Engineer: This site mixes aromatic and aliphatic side chains with acidic ones, so a binder must cover greasy surface while accommodating charge. The target is a GyrI-like domain-containing protein from the Terrabacteria group, and the design is a two-helix minibinder of 67 residues.

Target: MASVVEPRIEHHPCRALAGIGFFGDPFRTGAGWTEENEIGRLWHRLLGYLGLPECPYAHPAVFYEVHVRNQVTPVTGEYEVFIGFEPPPAAPVPVELCLKHLPEADYAVFSVRGDQVQGDECIVDGWLASAGYEVTTSFGIQRYDHRFLGLDRLDESELDLMVPLRPRESR

Starting design: SAQVLWQMMILTWWLLMLAMRKYRRERRRGGDDETIRRLEAMIEFLMRLFRRLRRRYNRAEREERRR

Computed backbone of the complex, before any changes:
């Protein structure tokens, strides 16, 4: 039985990410398992760009994969996926990248092991309710840093799932 | 909540895709048997987890829309 790590609360101010994205359903694979999915293509494109000599950025230490839902997502399965990093302040953003602005928010942050993602949402939901929070429904974030060691060391890897919160309003 | 389940589904699917990509690469290059066996077990686990999360998500979505 995999253990569930008690989440922590992090407050984050408004911030911008520089990166790239797409809108669609990444669970729908057109060529089955023989081709990279759309999220994998985004990672490949971004990391490829960051490796170019003309790229103005040093290699970021932290990457964010942002998933944005809308009202049709439950029907169509389609949502926005954006992969990016926090650019240096005041640095111009090259035409190859876009900005995504994240609102000021509190997040429940779950550090998860890559090969042992145990989805017991009842424990997570129970913890959030007892702490007096409710989950907003518009977006979620996966935070990647030095703890993600790749697929051949996935069982030694960690990453963060960040779920935006607001205080539970009475009545 | 449907939101938490949805985030877990996305993470699980992403990990599954990464594992499948690595598995195919290792099979093509004639990789170490132990590595291939670990990837096969990981893929099987992630597929089962994804299916369970999807069922729970669909149920939670229906319940939340009914309210």
């Amino acid at each position: 039985m995999a253990s569930v790590v008690e989440p922590r609360i992090e407050h984050h101010p408004c911030r911008a990410l520089a990166g790239i994205g797409f809108f669609g359903d990444p669970f729908r694979t057109g060529a089955g398992w023989t081709e990279e999915n759309e999220i994998g293509r985004l990672w490949h494109r971004l990391l490829g760009y960051l490796g170019l000599p003309e790229c103005p950025y040093a290699h970021p230490a932290v990457f964010y994969e942002v998933h944005v839902r809308n009202q049709v997502t439950p029907v169509t399965g389609e949502y926005e996926v954006f992969i990016g990093f926090e650019p240096p302040p005041a640095a111009p953003v090259p035409v190859e990248l876009c900005l995504k602005h994240l609102p000021e928010a509190d997040y429940a942050v779950f550090s998860v092991r890559g090969d042992q993602v145990q989805g017991d949402e009842c424990i997570v939901d129970g913890w959030l309710a007892s702490a007096g929070y409710e989950v907003t429904t518009s977006f979620g974030i996966q935070r990647y840093d030095h703890r993600f060691l790749g697929l051949d060391r996935l069982d030694e890897s960690e990453l963060d799932l960040m779920v935006p919160l607001r205080p539970r309003e009475s009545r | 909540s449907a939101q938490v389940l949805w985030q877990m589904m996305i993470l699980t699917w992403w990990l599954l895709m990464l594992a499948m990509r690595k598995y195919r690469r290792e099979r093509r290059r004639g990789g170490d048997d132990e590595t291939i066996r670990r990837l096969e077990a990981m893929i099987e686990f992630l597929m089962r987890l994804f299916r369970r999360l999807r069922r729970r998500y669909n149920r939670a979505e229906r319940e939340e829309r009914r309210r």

Analyst: Every structure and outcome here is computed, and none is measured. The binder's first helix makes most of the contacts, with the second helping alongside.

Engineer: Take Q3L/M8W/L49A/F50Y. On the first helix, Gln3 hydrogen-bonds to target Arg69 and Phe139, and Met8 touches Gly119 and Glu121. On the second, Leu49 meets target Val117 and Phe50 meets Phe27.

Analyst: The set is predicted to be tolerated, with no gain, so the start stays. Leu3 gives up the hydrogen bonds, Ala49 loses contact and Tyr50 keeps its partner, while Trp8 reaches target Gln118 and Leu161. Gains and losses may cancel.

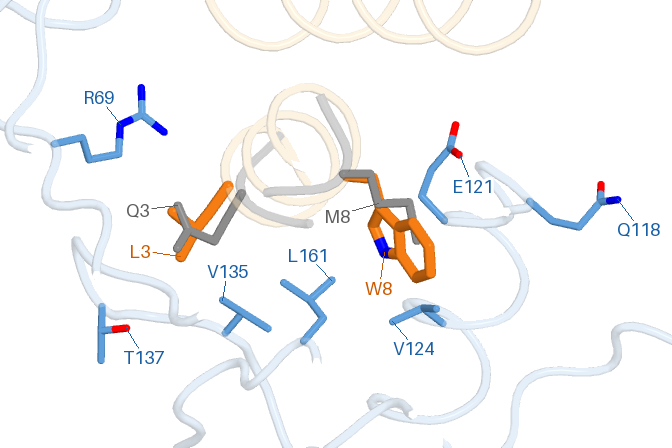
Q3L/M8W near target Arg69, Val135 and Leu161, with old side chains gray, new ones orange and target residues blue. In every panel, a dashed line is a polar contact in that particular model; the description keeps to bonds found in a majority of the models.

Engineer: What about S1A/L5F/L18F/F50Y? Ser1's backbone bonds to target Asp125, and Leu5, Leu18 and Phe50 rest on the target's Glu121, Leu151 and Phe27.

Analyst: It ranks worse than the start and is dropped. The binder has no reliable placement, so contacts cannot tell us which change is responsible.

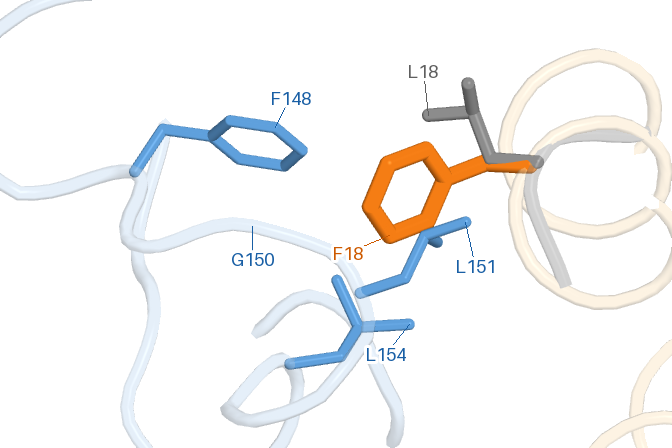
L18F laid onto the earlier design's pose, beside target Phe148, Leu151 and Leu154.

Engineer: And I10L/L16Y/A19V/R21H, along the first helix? Ile10 lies against target His67 and Tyr79, Leu16 meets Trp33, Ala19 grazes Leu151, and Arg21 pairs with Glu36.

Analyst: This scores below the start, which stays. The pose is uncertain. Histidine is shorter than arginine and mostly neutral, so losing the salt bridge is one possible cost.

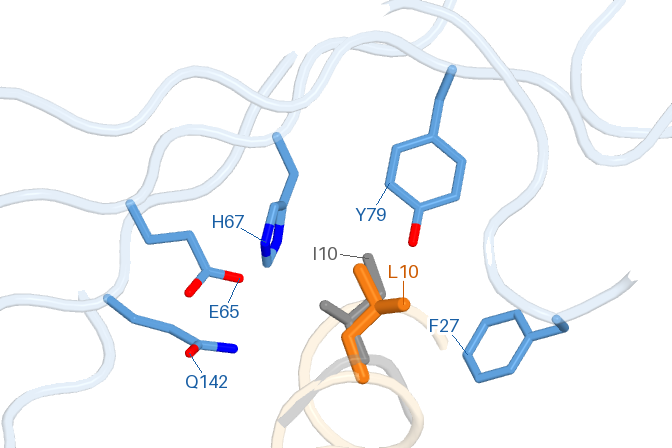
I10L beside target His67 and Tyr79.

Engineer: In Q7Y/L11F, Gln7 sits against target Gly140, and Leu11 against Val117, Gln142 and Leu159.

Analyst: The pair is predicted to be damaging and is left behind. No dependable pose emerges. Two rings one helical turn apart may be too bulky against the target's strands.

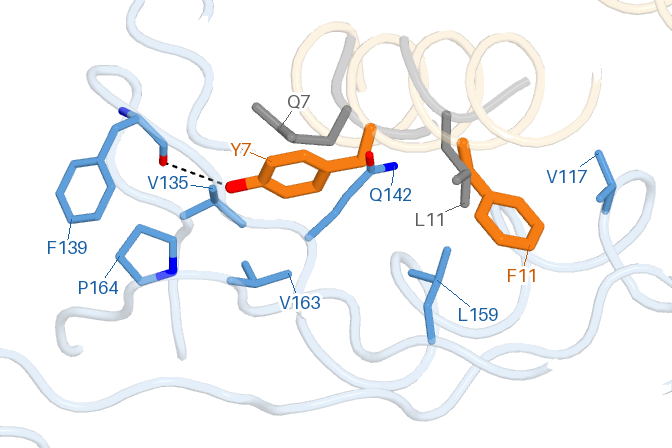
Q7Y/L11F near target Val117, Gln142 and Leu159.

Engineer: How does W6Y fare? Trp6 covers target His67, Arg69 and Tyr79.

Analyst: It ranks level with the start, so tryptophan stays. Tyr6 trades the target's Arg69 for Phe27 and hydrogen-bonds to His67. Either ring seems to suit this aromatic patch.

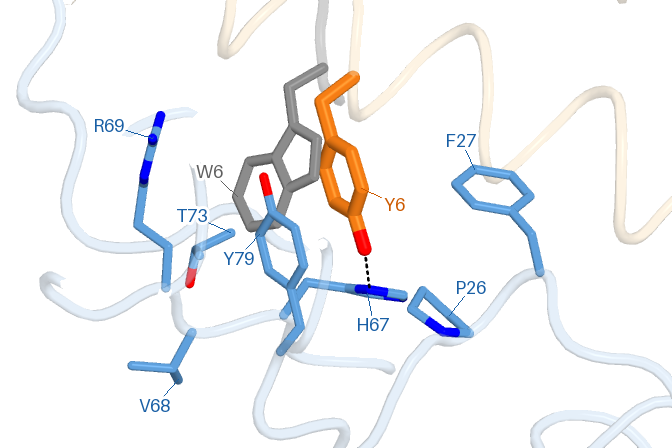
W6Y among target Phe27, His67, Arg69 and Tyr79.

Engineer: Consider V4M/M8W. Val4 touches target Glu121 and Val124, and Met8 touches Gly119 and Glu121.

Analyst: Predicted affinity is higher, making this the best design so far. Met4 reaches target Phe110, Leu128, Val135 and Val163, while Trp8 meets Phe110, Val112, Ile123 and Leu161. Both appear to fill a hydrophobic pocket. Trp8 brought no net gain in different company earlier, so the credit stays with the pair.

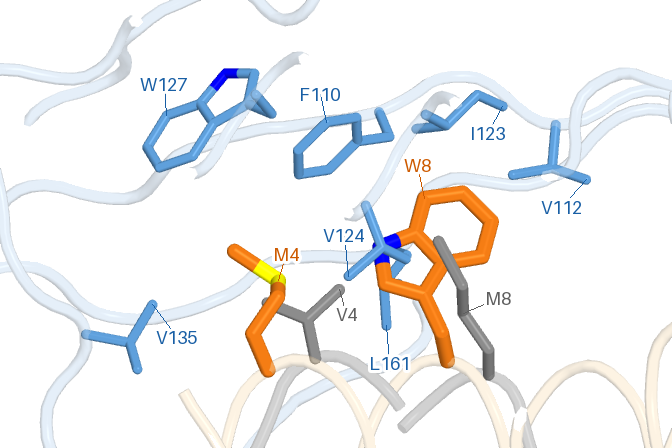
V4M/M8W near target Phe110, Val112, Val135 and Leu161.

Engineer: What does L18A do? Leu18 now contacts target Leu151 and Leu154.

Analyst: The ranking hardly moves, and leucine is kept. Ala18 only brushes the target's Leu151, suggesting that this packing contributes little.

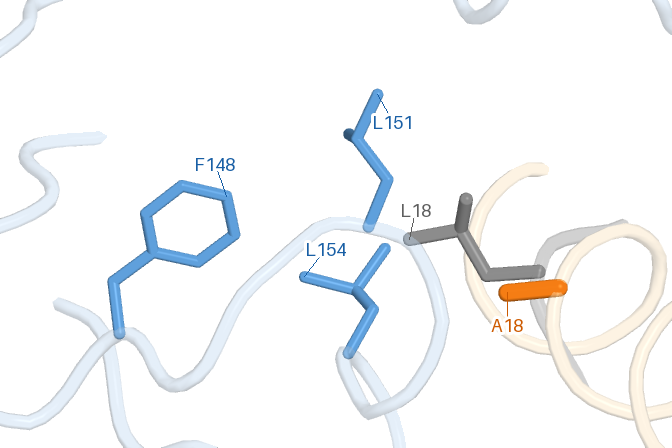
L18A beside target Phe148, Leu151 and Leu154.

Engineer: Then Y57D, on the second helix, where Tyr57 makes only glancing contact with target Arg69 and Pro74.

Analyst: It ranks far worse and is discarded. The complex has no trustworthy pose, and such light contacts don't explain the loss. Aspartate is poor in helices, so the binder's own fold may suffer.

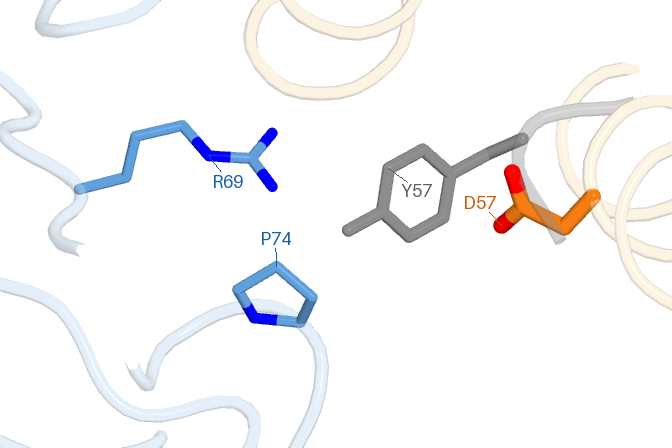
Y57D laid onto the earlier design's pose, near target Arg69 and Pro74.

Engineer: And W14R? Trp14, midway along the first helix, lies against target Ile39, Gly40 and Trp43 and hydrogen-bonds to Tyr144.

Analyst: Arginine is predicted to stabilize the complex and is carried forward. It still touches the target's Ile39 and forms a salt bridge with Glu65. Pairing that acid plausibly outweighs the lost aromatic packing.

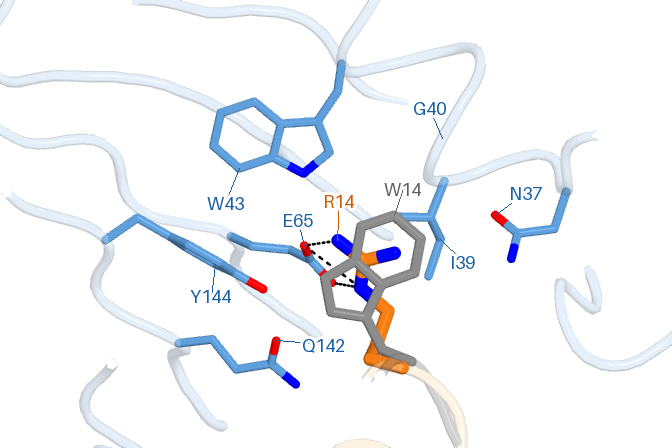
W14R among target Ile39, Trp43, Glu65 and Tyr144.

Engineer: In L15A/R65A, Leu15 rests on target Gly114, and the binder's Arg65, near its end, skims target Pro74.

Analyst: That scores below the best design so far, so neither is kept. Ala65 contacts the proline, but Ala15 scarcely reaches target Gly114 and Leu154. A gap at position 15 is a plausible, unisolated cause.

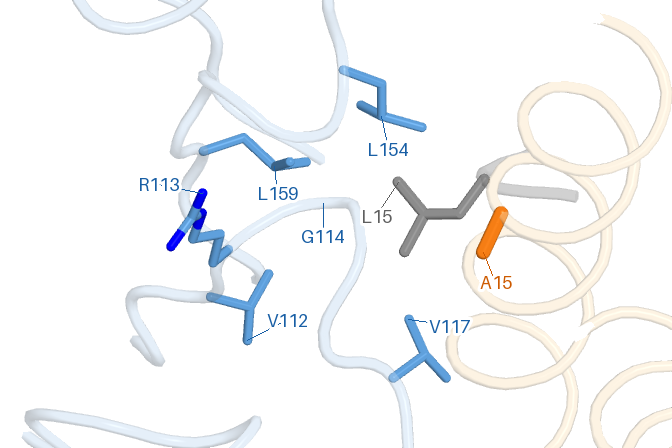
L15A near target Gly114, Val117 and Leu154.

Engineer: What of M4L/L5R/L11I/R38L? Met4 contacts target Phe110 and Val163, Leu5 touches Glu121, and Leu11 meets Val112, Gln142 and Leu161. On the second helix, Arg38 pairs with target Asp155.

Analyst: Predicted affinity is far lower, and the set is dropped. Leu4 lies out by target Glu121, Val124 and Asp125, and Trp8 loses Val112 and Val117. Ile11 keeps some packing. Arg5 gains a salt bridge to target Asp125, while Leu38 forfeits the one to Asp155. Poorer pocket filling may explain the decline.

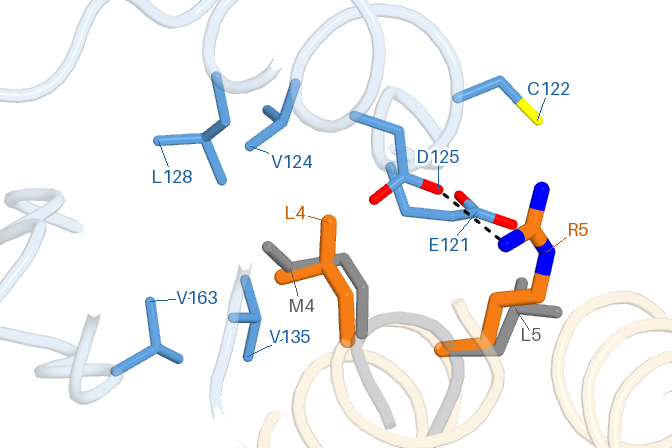
M4L/L5R near target Glu121, Val124, Asp125 and Val163.

Engineer: How about Q7L? Gln7 now lies against target Gly140, Leu161 and Val163.

Analyst: It is predicted to be advantageous and joins the best design so far. Leu7 contacts target Gly140 and Val163, gaining no new partner. The likely benefit is replacing a polar amide on greasy surface without the bulk of tyrosine.

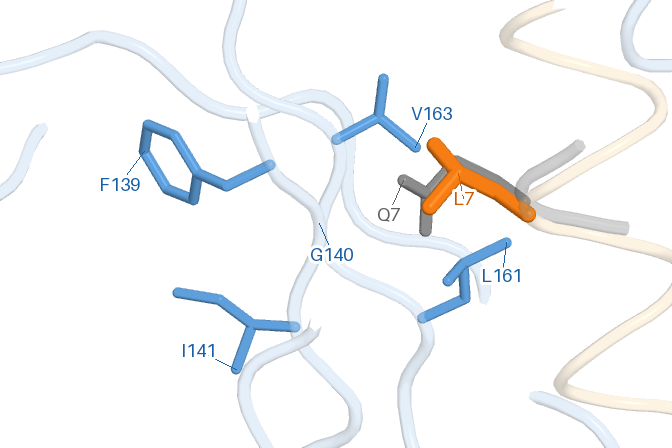
Q7L beside target Gly140, Leu161 and Val163.

Engineer: Take L7I/L11V/L15Q/E61D. Leu7 meets target Gly140 and Val163, Leu11 meets Val112 and Leu161, and Leu15 meets Gly114 and Val117. Glu61, on the second helix, pairs with target Arg69.

Analyst: This ranks far worse, and none of it stays. With no credible pose, the cause is open. Isoleucine and valine branch close to the backbone and may fit badly, glutamine adds polarity, and aspartate has less reach.

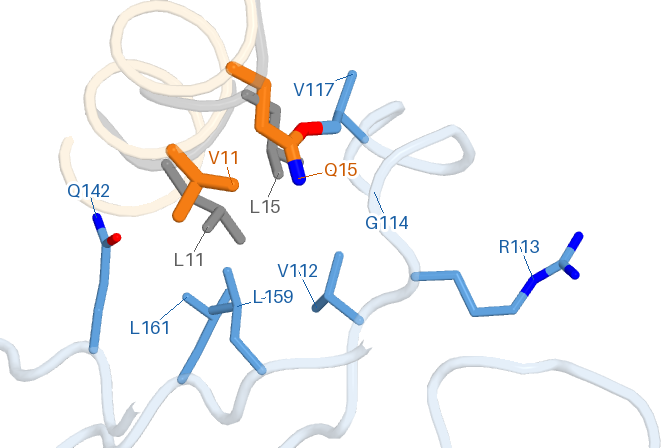
L11V/L15Q near target Val112, Gly114, Val117 and Leu161.

Engineer: And K22S? Lys22, late in the first helix, touches target Leu151 and hydrogen-bonds to the backbone there and at Asp152.

Analyst: Serine scores above the best design so far and is adopted. It keeps the contact and hydrogen bond with the target's Leu151, while Trp13 gains target Pro26 and Asn37. A short side chain may let the helix settle closer, though the contacts don't establish that.

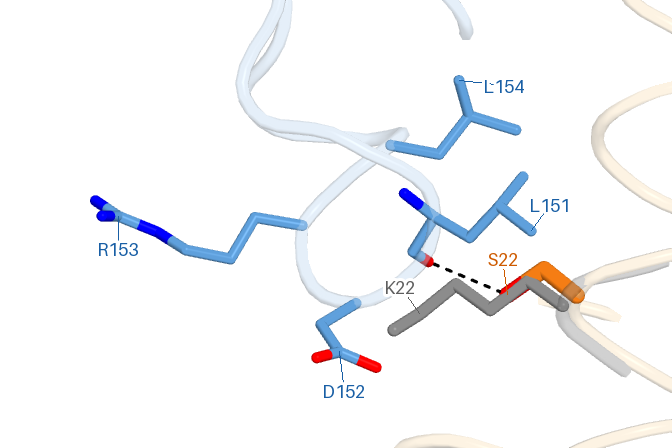
K22S beside target Leu151 and Asp152.

Engineer: What happens with L49F? Leu49 rests on target Val117.

Analyst: It is predicted to be tolerated without improving anything, so leucine remains. Phe49 only grazes target Gly119. Alanine here was also part of a neutral set, so the position seems permissive.

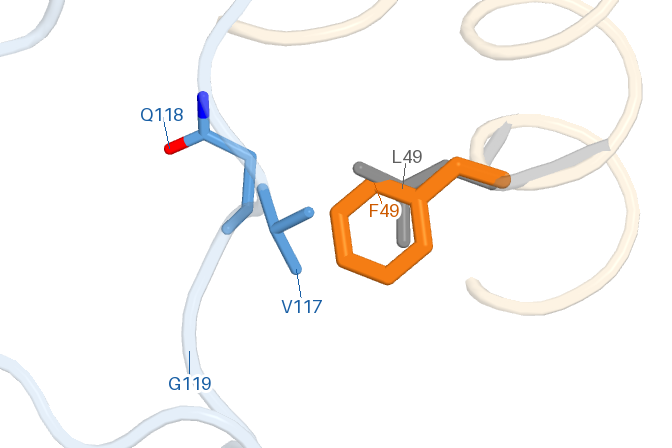
L49F near target Val117, Gln118 and Gly119.

Engineer: In L15F/L46Y/F50Y/L53D, Leu15 touches target Gly114 and Val117. On the second helix, Leu46, Phe50 and Leu53 touch the target's Val117, Phe27 and Gly119, respectively.

Analyst: The set ranks better and is carried forward whole. Phe15 extends to target Leu154 and Leu159, and Tyr46 adds a hydrogen bond to Gly114's backbone. Tyr50 keeps its partner, and Asp53 has no lasting contact. Fuller packing at 15 would fit the alanine and glutamine results, but no change is isolated.

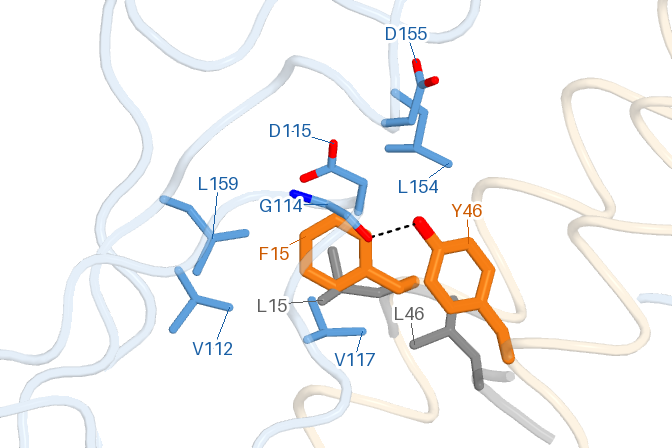
L15F/L46Y near target Gly114, Val117, Leu154 and Leu159.

Engineer: What about L5T/R14M/L18R/R56I? Leu5 has no consistent partner, and Leu18 contacts target Phe148, Leu151 and Leu154. Arg14 and Arg56 pair with the target's Glu65 and Glu121.

Analyst: It is predicted to destabilize the complex greatly and is discarded. The placement is unreliable, but removing those salt bridges and putting a charge against a hydrophobic patch could each hurt.

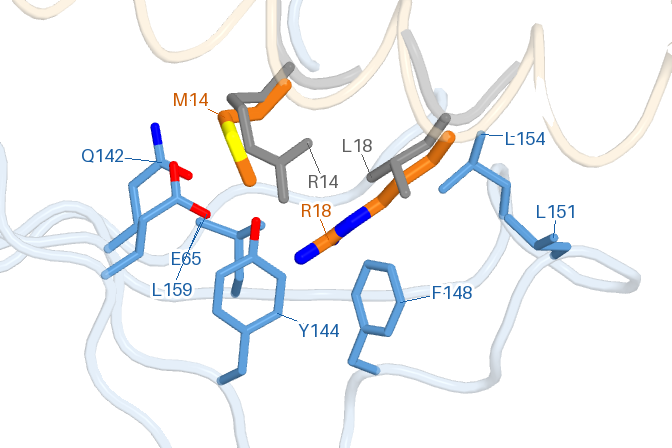
R14M/L18R laid onto the earlier design's pose, near target Glu65, Phe148 and Leu151.

Engineer: And R52Y? Arg52, on the second helix, hydrogen-bonds to the backbone of target Gly119.

Analyst: Predicted affinity is about the same, so arginine stays. Tyr52 lies against target Gly119 and hydrogen-bonds to Glu121, apparently an even exchange.

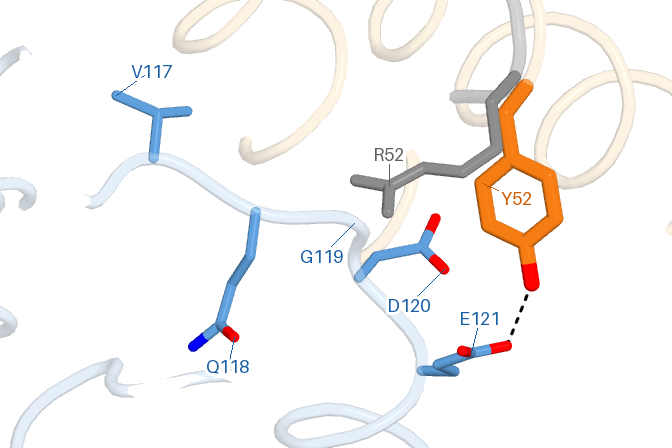
R52Y beside target Gly119 and Glu121.

Engineer: Which design comes out best overall?

Analyst: The one carrying V4M/Q7L/M8W/W14R/L15F/K22S/L46Y/F50Y/L53D. It ranks far better than the start, and its predicted interface is confident.

Final design: SAQMLWLWMILTWRFLMLAMRSYRRERRRGGDDETIRRLEAMIEFYMRLYRRDRRRYNRAEREERRR

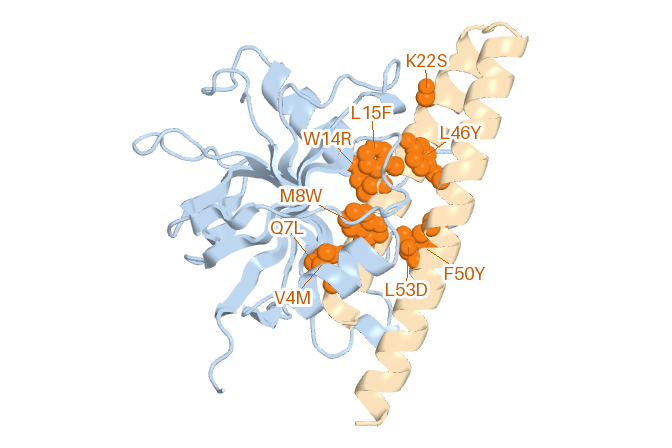
The whole final complex, with the target pale blue, the binder pale orange and side chains that differ from the start as orange spheres.

Engineer: So what does this target want from a binder?

Analyst: The predictions favor a first helix with a well-fitted hydrophobic face: Met4, Leu7, Trp8, Leu11 and Phe15 against the target's Phe110, Val112, Val117, Leu159, Leu161 and Val163. Position 6 takes tryptophan or tyrosine beside target His67 and Tyr79.

They also favor arginine at 14, pairing with target Glu65, and a small serine at 22 by the Leu151 backbone. Binder Arg21, Arg56 and Glu61 keep salt bridges with target Glu36, Glu121 and Arg69, and Tyr46 bonds to Gly114, though none of these is tested alone. Positions 49 and 52 look flexible, and 18 tolerates alanine.

The clearest thing to avoid is aspartate in place of Tyr57, despite its light contact. On evidence from combined changes only, the predictions also disfavor rings or beta-branched side chains at 7 and 11, small or polar ones at 15, and giving up the salt bridges.